# A minibinder for a mycobacterial diphosphokinase

The starting design is a 64-residue minibinder that lays its second helix across its target, 2-amino-4-hydroxy-6-hydroxymethyldihydropteridine diphosphokinase from Mycobacteriales. Every structure and effect described here comes from computational prediction, and none is measured.

Target: MSATAVLSIGANIGDADTCVRRLRGVINNFRDSGAEVRCSGVYVTPPWGGVEQEDFYNATLRVTWPQQTTSAQWAEGLLRQCQQLEAEADRVREVRWGPRTLDVDIVDIEGYASDDPRLSVPHPRAHLRAFVLVPWLEIEPTATLGGHSITELLEVLPPAELNAITRMEGVTL

Starting design: RRISRRSRRLRRKAKKRLRKLKKKKKYYERMKKRDTENGHYYRSKIFKLEIEILIVEKLIRRLQ

Predicted starting complex, target first:
Amino acid sequence: MSATAVLSIGANIGDADTCVRRLRGVINNFRDSGAEVRCSGVYVTPPWGGVEQEDFYNATLRVTWPQQTTSAQWAEGLLRQCQQLEAEADRVREVRWGPRTLDVDIVDIEGYASDDPRLSVPHPRAHLRAFVLVPWLEIEPTATLGGHSITELLEVLPPAELNAITRMEGVTL
Amino acid sequence: RRISRRSRRLRRKAKKRLRKLKKKKKYYERMKKRDTENGHYYRSKIFKLEIEILIVEKLIRRLQ
């Protein structure tokens, strides 16, 4: 028996190396806690809307904990771990009044669903996000969300969003 | 710019399916309000239908 979740992670504060290091930190944290992690490459989305935003760096993770079973308590534990990672990144950065340094979002949990607004599973908007779906396709081409393949979901996204996302070359997480 | 006979037939079938999907989504939305203990089940059904609706809507636009 195992528990599996799909996570979307992202960083956009600092240069590319800093953002990549933050993403690696998330992966290392899950591995140190006993999980098997399959991770995508890093995908870059340039900002729109001008000077207040930097490039976004995203990856999708498929994380498996052996000898665990999903439940409401298990899902809440995962949420707390994601929130702790986000909070730790903000504390280290010393920025209190800006956008979050690191995002760690739960996209889906295999065999588990929740209508809780604090922990909606599947994520209510992940199927609309190229920065979730494009990296996910890299690591799990046969994946489904809401009974639909990742390829099907990508086909309904605006072409401009798909064209804006690129895979960062020469970087392994 | 002529719409083919096959394309018109497919578009009509897709529109009929879209109406059925939206009706089923409304049913589950009502059930979710009435049966709060099973909210996660109904949310799961609604989520699947929302994605299917998006796919069919894209198909209809493509067949114009």

At one end of the interface, the binder's Lys32, His40 and Arg43 meet the target loop containing Ala113, Ser114 and Asp115. In the middle, binder Phe47 and Ile51 settle into a patch that includes target His127, Leu145, His148 and Leu153. At the far end, binder Ile55 and Lys58 rest on target Val156. All changes below are to the binder.

## The ends of the interface and the N-terminus

Arg43 touches target Asp115, Ser120 and Pro122 and hydrogen-bonds to the backbone of Val121 and Pro122; Ile55 touches target His148 and Val156. Are Arg43 to Met and Ile55 to Lys together beneficial, detrimental or neutral?

Prediction: Beneficial, and both are kept. The binder shifts, with Met43 on target Asp115 and Lys55 on Val156. Asp115 trades its salt bridge with binder Lys32 for hydrogen bonds to the binder backbone at Gly39 and His40. This reseating may explain the gain, but neither change can be credited alone.

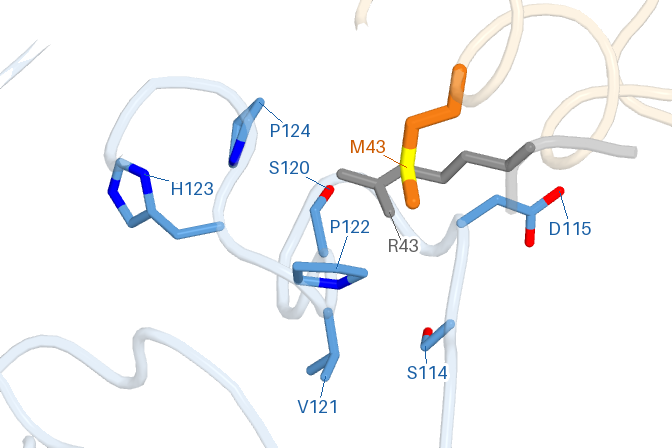
Arg43 to Met, with the old side chain gray, the new one orange, and target residues including Asp115 and Pro122 blue. Each close-up shows one of several predicted models, with close polar atoms joined by dashes; the text follows the consensus of the predictions, so the two can differ.

Arg2, in the N-terminal loop, makes no lasting target contact. How does Arg2 to Lys affect recognition?

Prediction: Recognition looks essentially the same, and Arg2 stays. Lysine preserves the charge and likewise finds no steady partner.

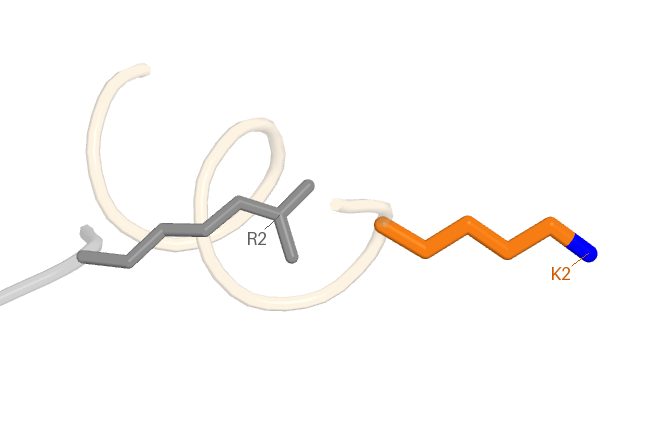
Arg2 to Lys, with the old binder laid onto the new pose and no target residue nearby.

Leu54 rests against target Val156. Does Leu54 to Ile raise binding?

Prediction: It doesn't; expected binding falls sharply, and Leu54 stays. The mutant cannot be placed confidently on the target. Isoleucine branches closer to the backbone, which may spoil the fit despite its similar size.

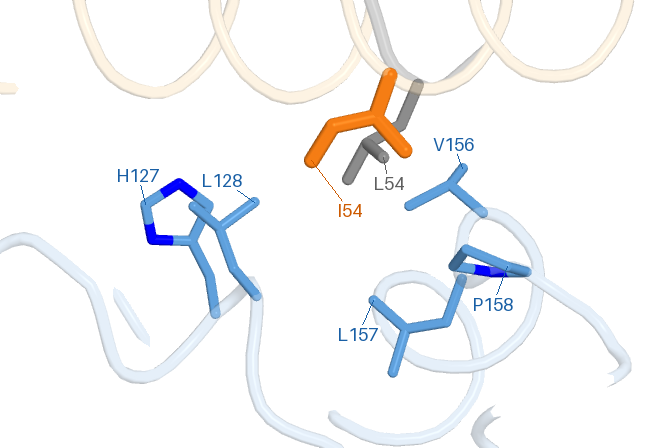
Leu54 to Ile beside target Leu128, Val156 and Pro158.

His40 lies against target Asp115 and hydrogen-bonds to it through its own backbone. Would His40 to Leu make a poorer binder?

Prediction: No, a better one, which becomes the best design so far. Leu40 spans target Ala113, Ser114 and Asp115, although binder Gly39 loses its hydrogen bond. An aliphatic side chain may fit this loop better than a polar ring.

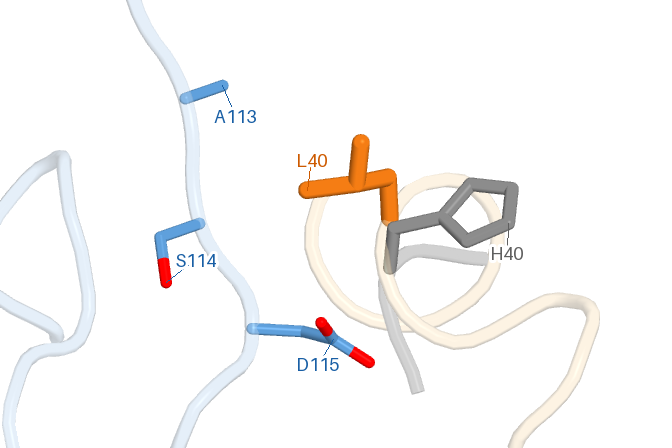
His40 to Leu beside target Ala113, Ser114 and Asp115.

Met43 now touches target Ser114 and Asp115, while Leu54 touches target Leu128 and Val156. Which label fits Met43 to Leu with Leu54 to Asp: beneficial, detrimental or neutral?

Prediction: Strongly detrimental, and neither is kept. No reliable bound arrangement emerges. Aspartate is charged and a weak helix former, so it probably suits this nonpolar patch poorly, though Leu43 may also contribute.

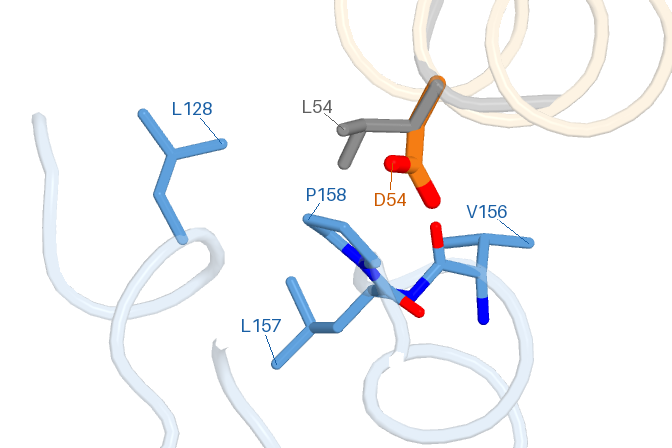
Leu54 to Asp, laid onto the earlier design's pose near target Leu128 and Val156.

## Around the target's Ala113 loop

Ser44, on the second helix, has no steady target partner. What does Ser44 to Arg do to recognition?

Prediction: Recognition improves, and Arg44 is carried forward. It only grazes target Ala113, so the contacts do not explain the gain.

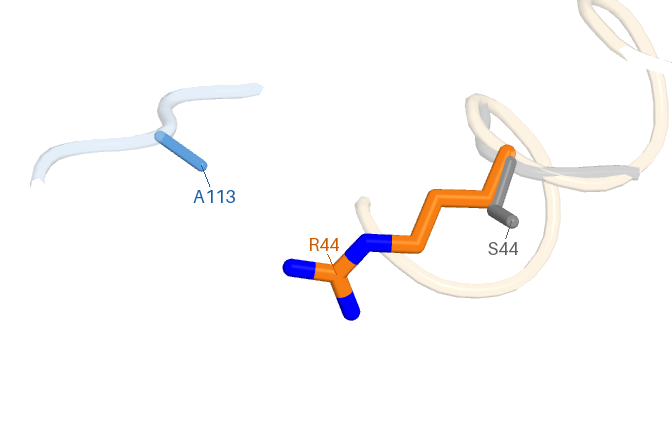
Ser44 to Arg near target Ala113.

Leu40 covers target Ala113, Ser114 and Asp115. Does Leu40 to Glu strengthen binding?

Prediction: It doesn't; it lowers modelled binding, so Leu40 remains. Glu40 still touches Ala113 and Asp115, but its negative charge sits close to the aspartate's and probably repels it.

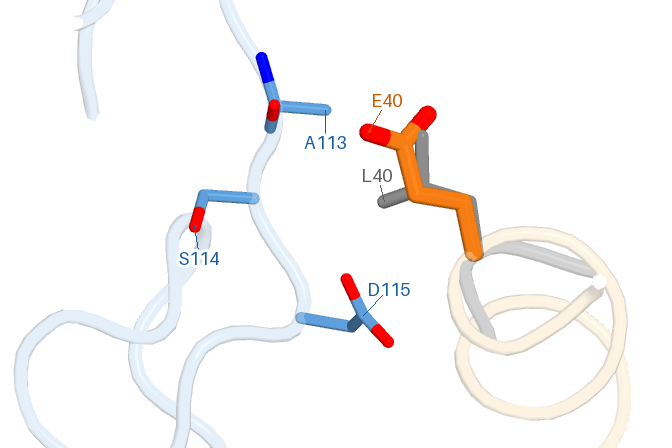
Leu40 to Glu beside target Ala113, Ser114 and Asp115.

Glu37 sits in a binder loop without consistent target contact. Would Glu37 to Ala leave the binder worse off?

Prediction: No, about as good as before, and the change is not adopted. Ala37 also stays out of the interface, which likely explains the flat result.

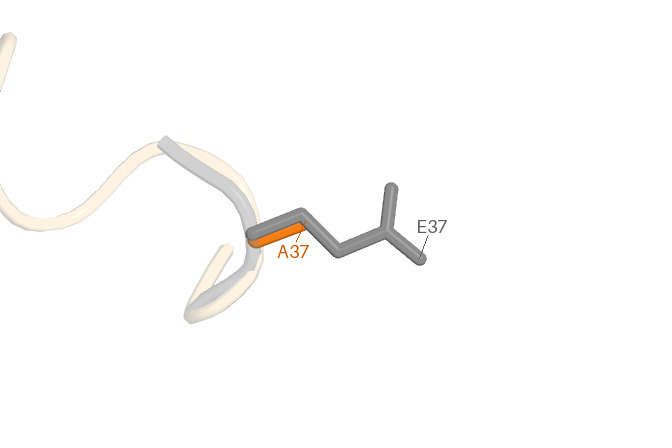
Glu37 to Ala, with no target residue close enough to draw.

## Along the binding helix and beyond it

Ile3 has no regular target contact, while Lys58 hydrogen-bonds to the backbone of target Glu155. Is Ile3 to Pro with Lys58 to His beneficial, detrimental or neutral?

Prediction: Detrimental, and both are dropped. His58 leans on target Val156, and binder Lys55 gains a salt bridge to target Glu152. Losing the backbone hydrogen bond may outweigh these contacts, although the proline's effect is not separated out.

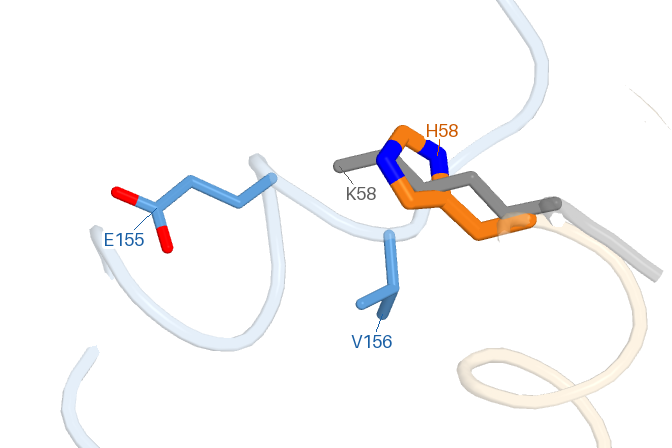
Lys58 to His beside target Glu155 and Val156.

Phe47 nestles against target His127, Leu145, Gly146 and His148, and Lys58 reaches the target backbone at Glu155. How does recognition respond to Phe47 to Val with Lys58 to His?

Prediction: Recognition suffers badly, and neither is kept. The binder's placement becomes uncertain. Valine is probably too small to cover the ring's patch, but His58 may share responsibility.

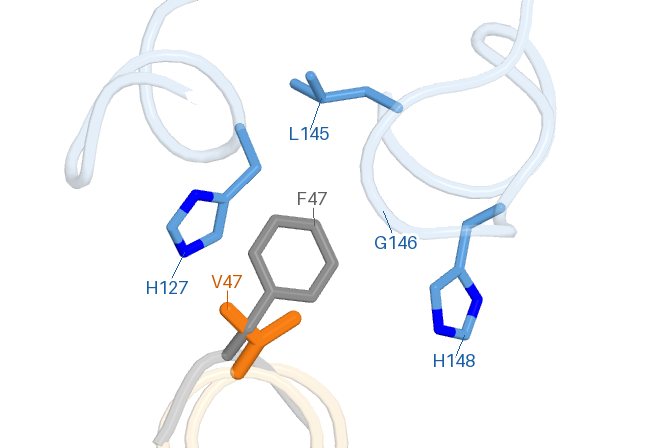
Phe47 to Val, laid onto the earlier design's pose near target His127, Leu145 and His148.

Leu40 lies along target Ala113 through Asp115. Does Leu40 to Tyr raise binding?

Prediction: No, computed binding drops, and leucine stays. Tyr40 touches only Ala113, suggesting that its bulky ring follows the loop less well.

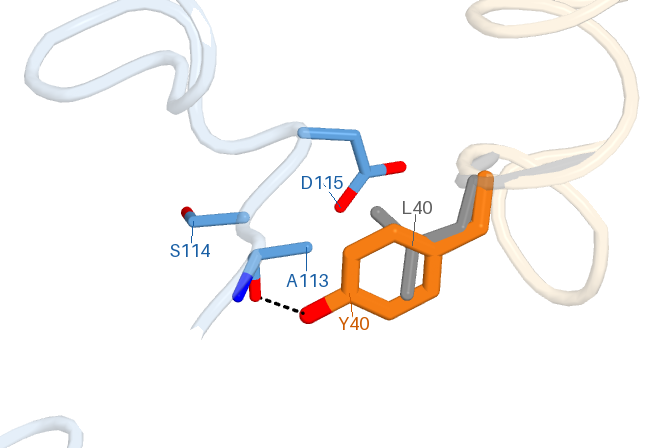
Leu40 to Tyr beside target Ala113, Ser114 and Asp115.

Leu40 meets that same loop, and Phe47 meets target His127, Leu145, Gly146 and His148. Suppose Leu40 to Ile and Phe47 to Tyr are both present: is this a poorer binder?

Prediction: Yes, a much poorer one, and both are discarded. There is no trustworthy complex to inspect. Tyrosine's hydroxyl may crowd the central patch, or isoleucine's branching may disturb the loop contact.

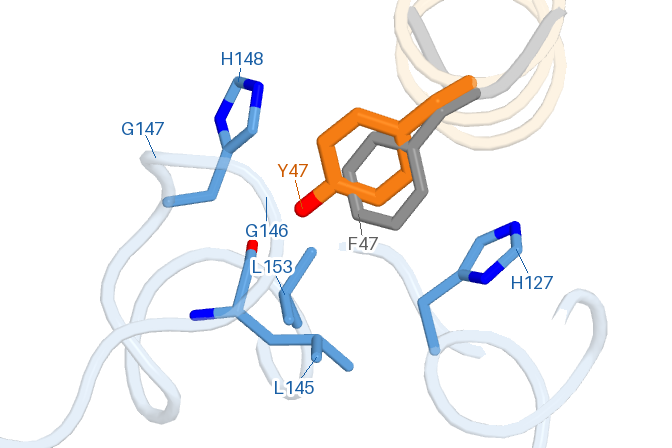
Phe47 to Tyr, laid onto the earlier design's pose near target His127, Leu145, His148 and Leu153.

With Leu40 still against target Ala113, Ser114 and Asp115, is Leu40 to Gln beneficial, detrimental or neutral?

Prediction: Detrimental, so Leu40 is retained. Gln40 touches Ala113 and Asp115 and adds a hydrogen bond to the Ala113 backbone. That bond may not repay the cost of taking water away from the polar amide.

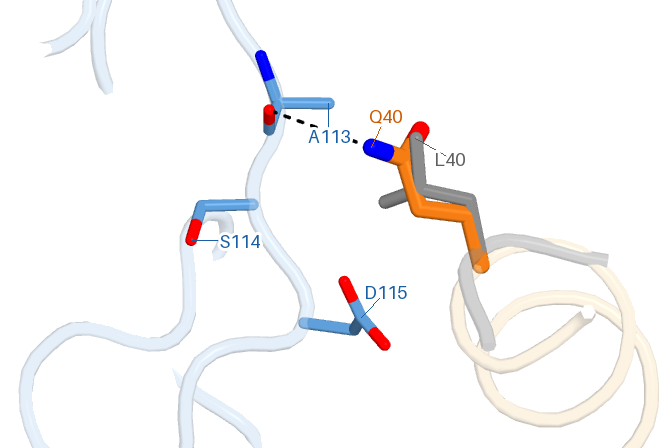
Leu40 to Gln beside target Ala113, Ser114 and Asp115.

Leu54 sits against target Val156. Can you explain the effect of Leu54 to Phe on recognition?

Prediction: Recognition suffers greatly, and Leu54 stays. The mutant finds no convincing position on the target. Taken with the isoleucine result, this suggests that shape matters here and hydrophobicity alone is insufficient.

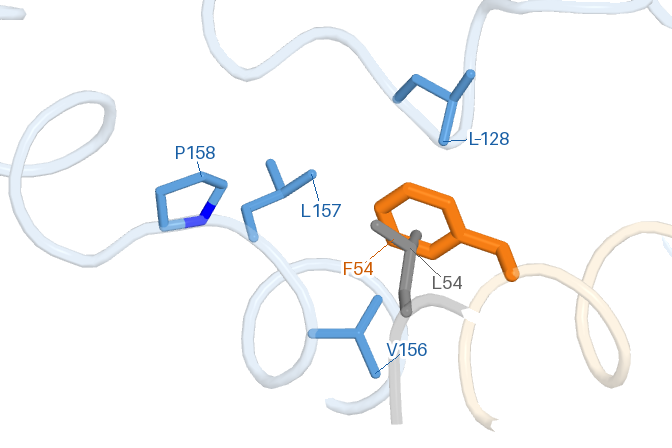
Leu54 to Phe beside target Leu128, Val156 and Pro158.

## The first helix and the target's His148 and Asp115 loops

Lys24, on the first helix, has no persistent target contact. Does Lys24 to Ala increase binding?

Prediction: It doesn't; expected binding is flat, and Lys24 remains. Ala24 has no steady contact either, so this side chain probably contributes little to recognition.

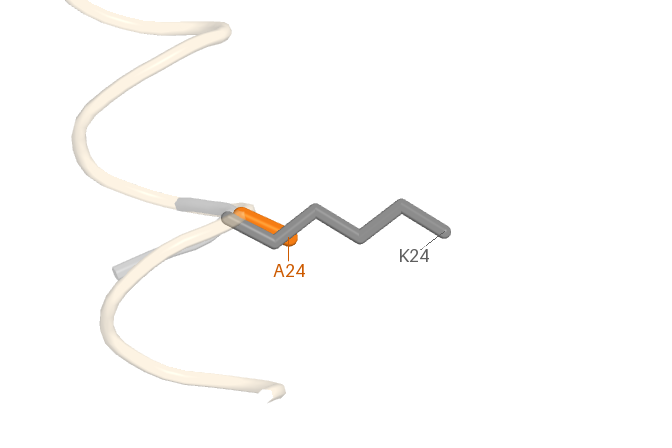
Lys24 to Ala, with no target residue close enough to draw.

Neither Arg6, on the first helix, nor Lys48, on the second, steadily touches the target in the best design so far. Would Arg6 to Lys with Lys48 to Glu make a poorer binder?

Prediction: No, a better one, and both are carried forward. Glu48 lies against target His148 and hydrogen-bonds to it, while Lys6 stays outside the interface. The carboxylate and histidine pairing is the likelier cause, though neither change is tested alone.

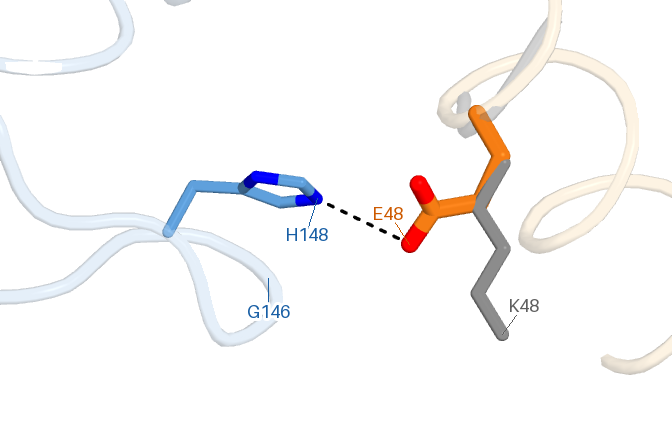
Lys48 to Glu beside target Gly146 and His148.

Phe47 contacts target His127, Leu145, Gly146 and His148, and Glu48 hydrogen-bonds to that last histidine. Is Phe47 to Tyr with Glu48 to Phe beneficial, detrimental or neutral?

Prediction: Severely detrimental, and neither is adopted. No dependable binding position is found. Phe48 cannot make glutamate's hydrogen bond, and Tyr47 is again suspect, although it never appears without a second change.

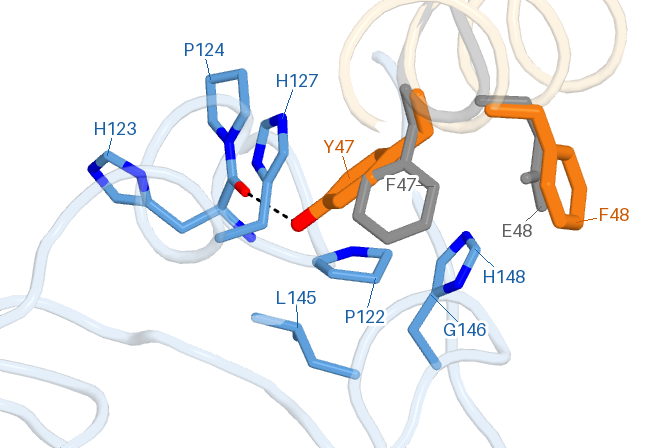
Phe47 to Tyr and Glu48 to Phe near target His127, Leu145, Gly146 and His148.

Leu40 spans target Ala113, Ser114 and Asp115. What effect does Leu40 to Lys have on recognition?

Prediction: Recognition looks essentially unchanged, and Leu40 stays. Lys40 touches only Asp115. Attraction between their opposite charges may offset the lost packing, although no salt bridge is seen.

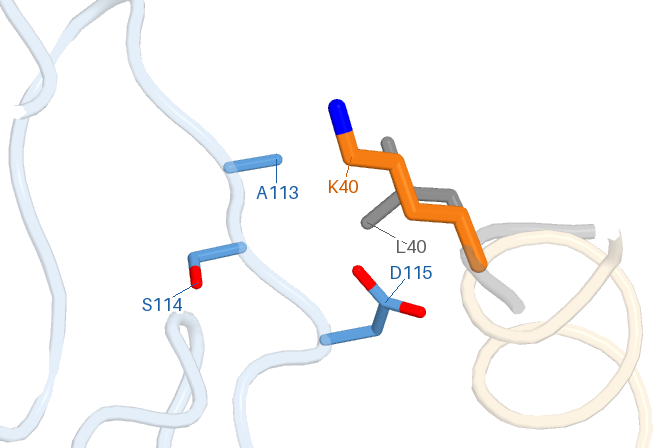
Leu40 to Lys beside target Ala113, Ser114 and Asp115.

## The whole interface

The best design overall carries Arg6 to Lys, His40 to Leu, Arg43 to Met, Ser44 to Arg, Lys48 to Glu and Ile55 to Lys. It is predicted to bind far better than the starting design, with a confidently modelled interface.

Final design: RRISRKSRRLRRKAKKRLRKLKKKKKYYERMKKRDTENGLYYMRKIFELEIEILKVEKLIRRLQ

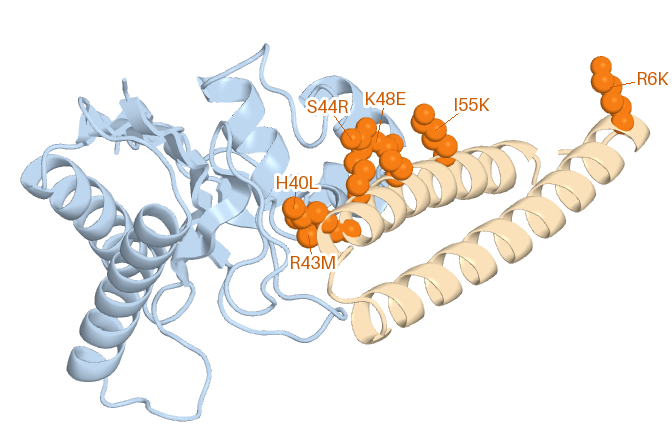
The final complex, with the target pale blue, the binder pale orange, and side chains that differ from the start as orange spheres.

The predictions favor a helix with closely fitted nonpolar side chains bordered by hydrogen bonds. In the middle, binder Phe47 and Ile51 cover the patch around target Leu145 and Leu153, while binder Glu48 and Glu50 hydrogen-bond to target His148 and His127, respectively. At the far end, binder Leu54 and Lys55 meet target Val156, Lys58 bonds to the target's Glu155 backbone, and Arg61 rests on target Pro158.

At the target's Asp115 loop, the predictions favor leucine at binder position 40, with lysine about equal and histidine, glutamate, glutamine and tyrosine poorer. Binder Met43 adds contact with this loop, and Arg44 helps for reasons that remain unclear.

Above all, the predictions favor preserving leucine at binder position 54, where even isoleucine or phenylalanine is very costly. They also argue against shrinking Phe47, adding a hydroxyl to it, or giving up the hydrogen bonds of Glu48 and Lys58, though that evidence comes only from paired changes.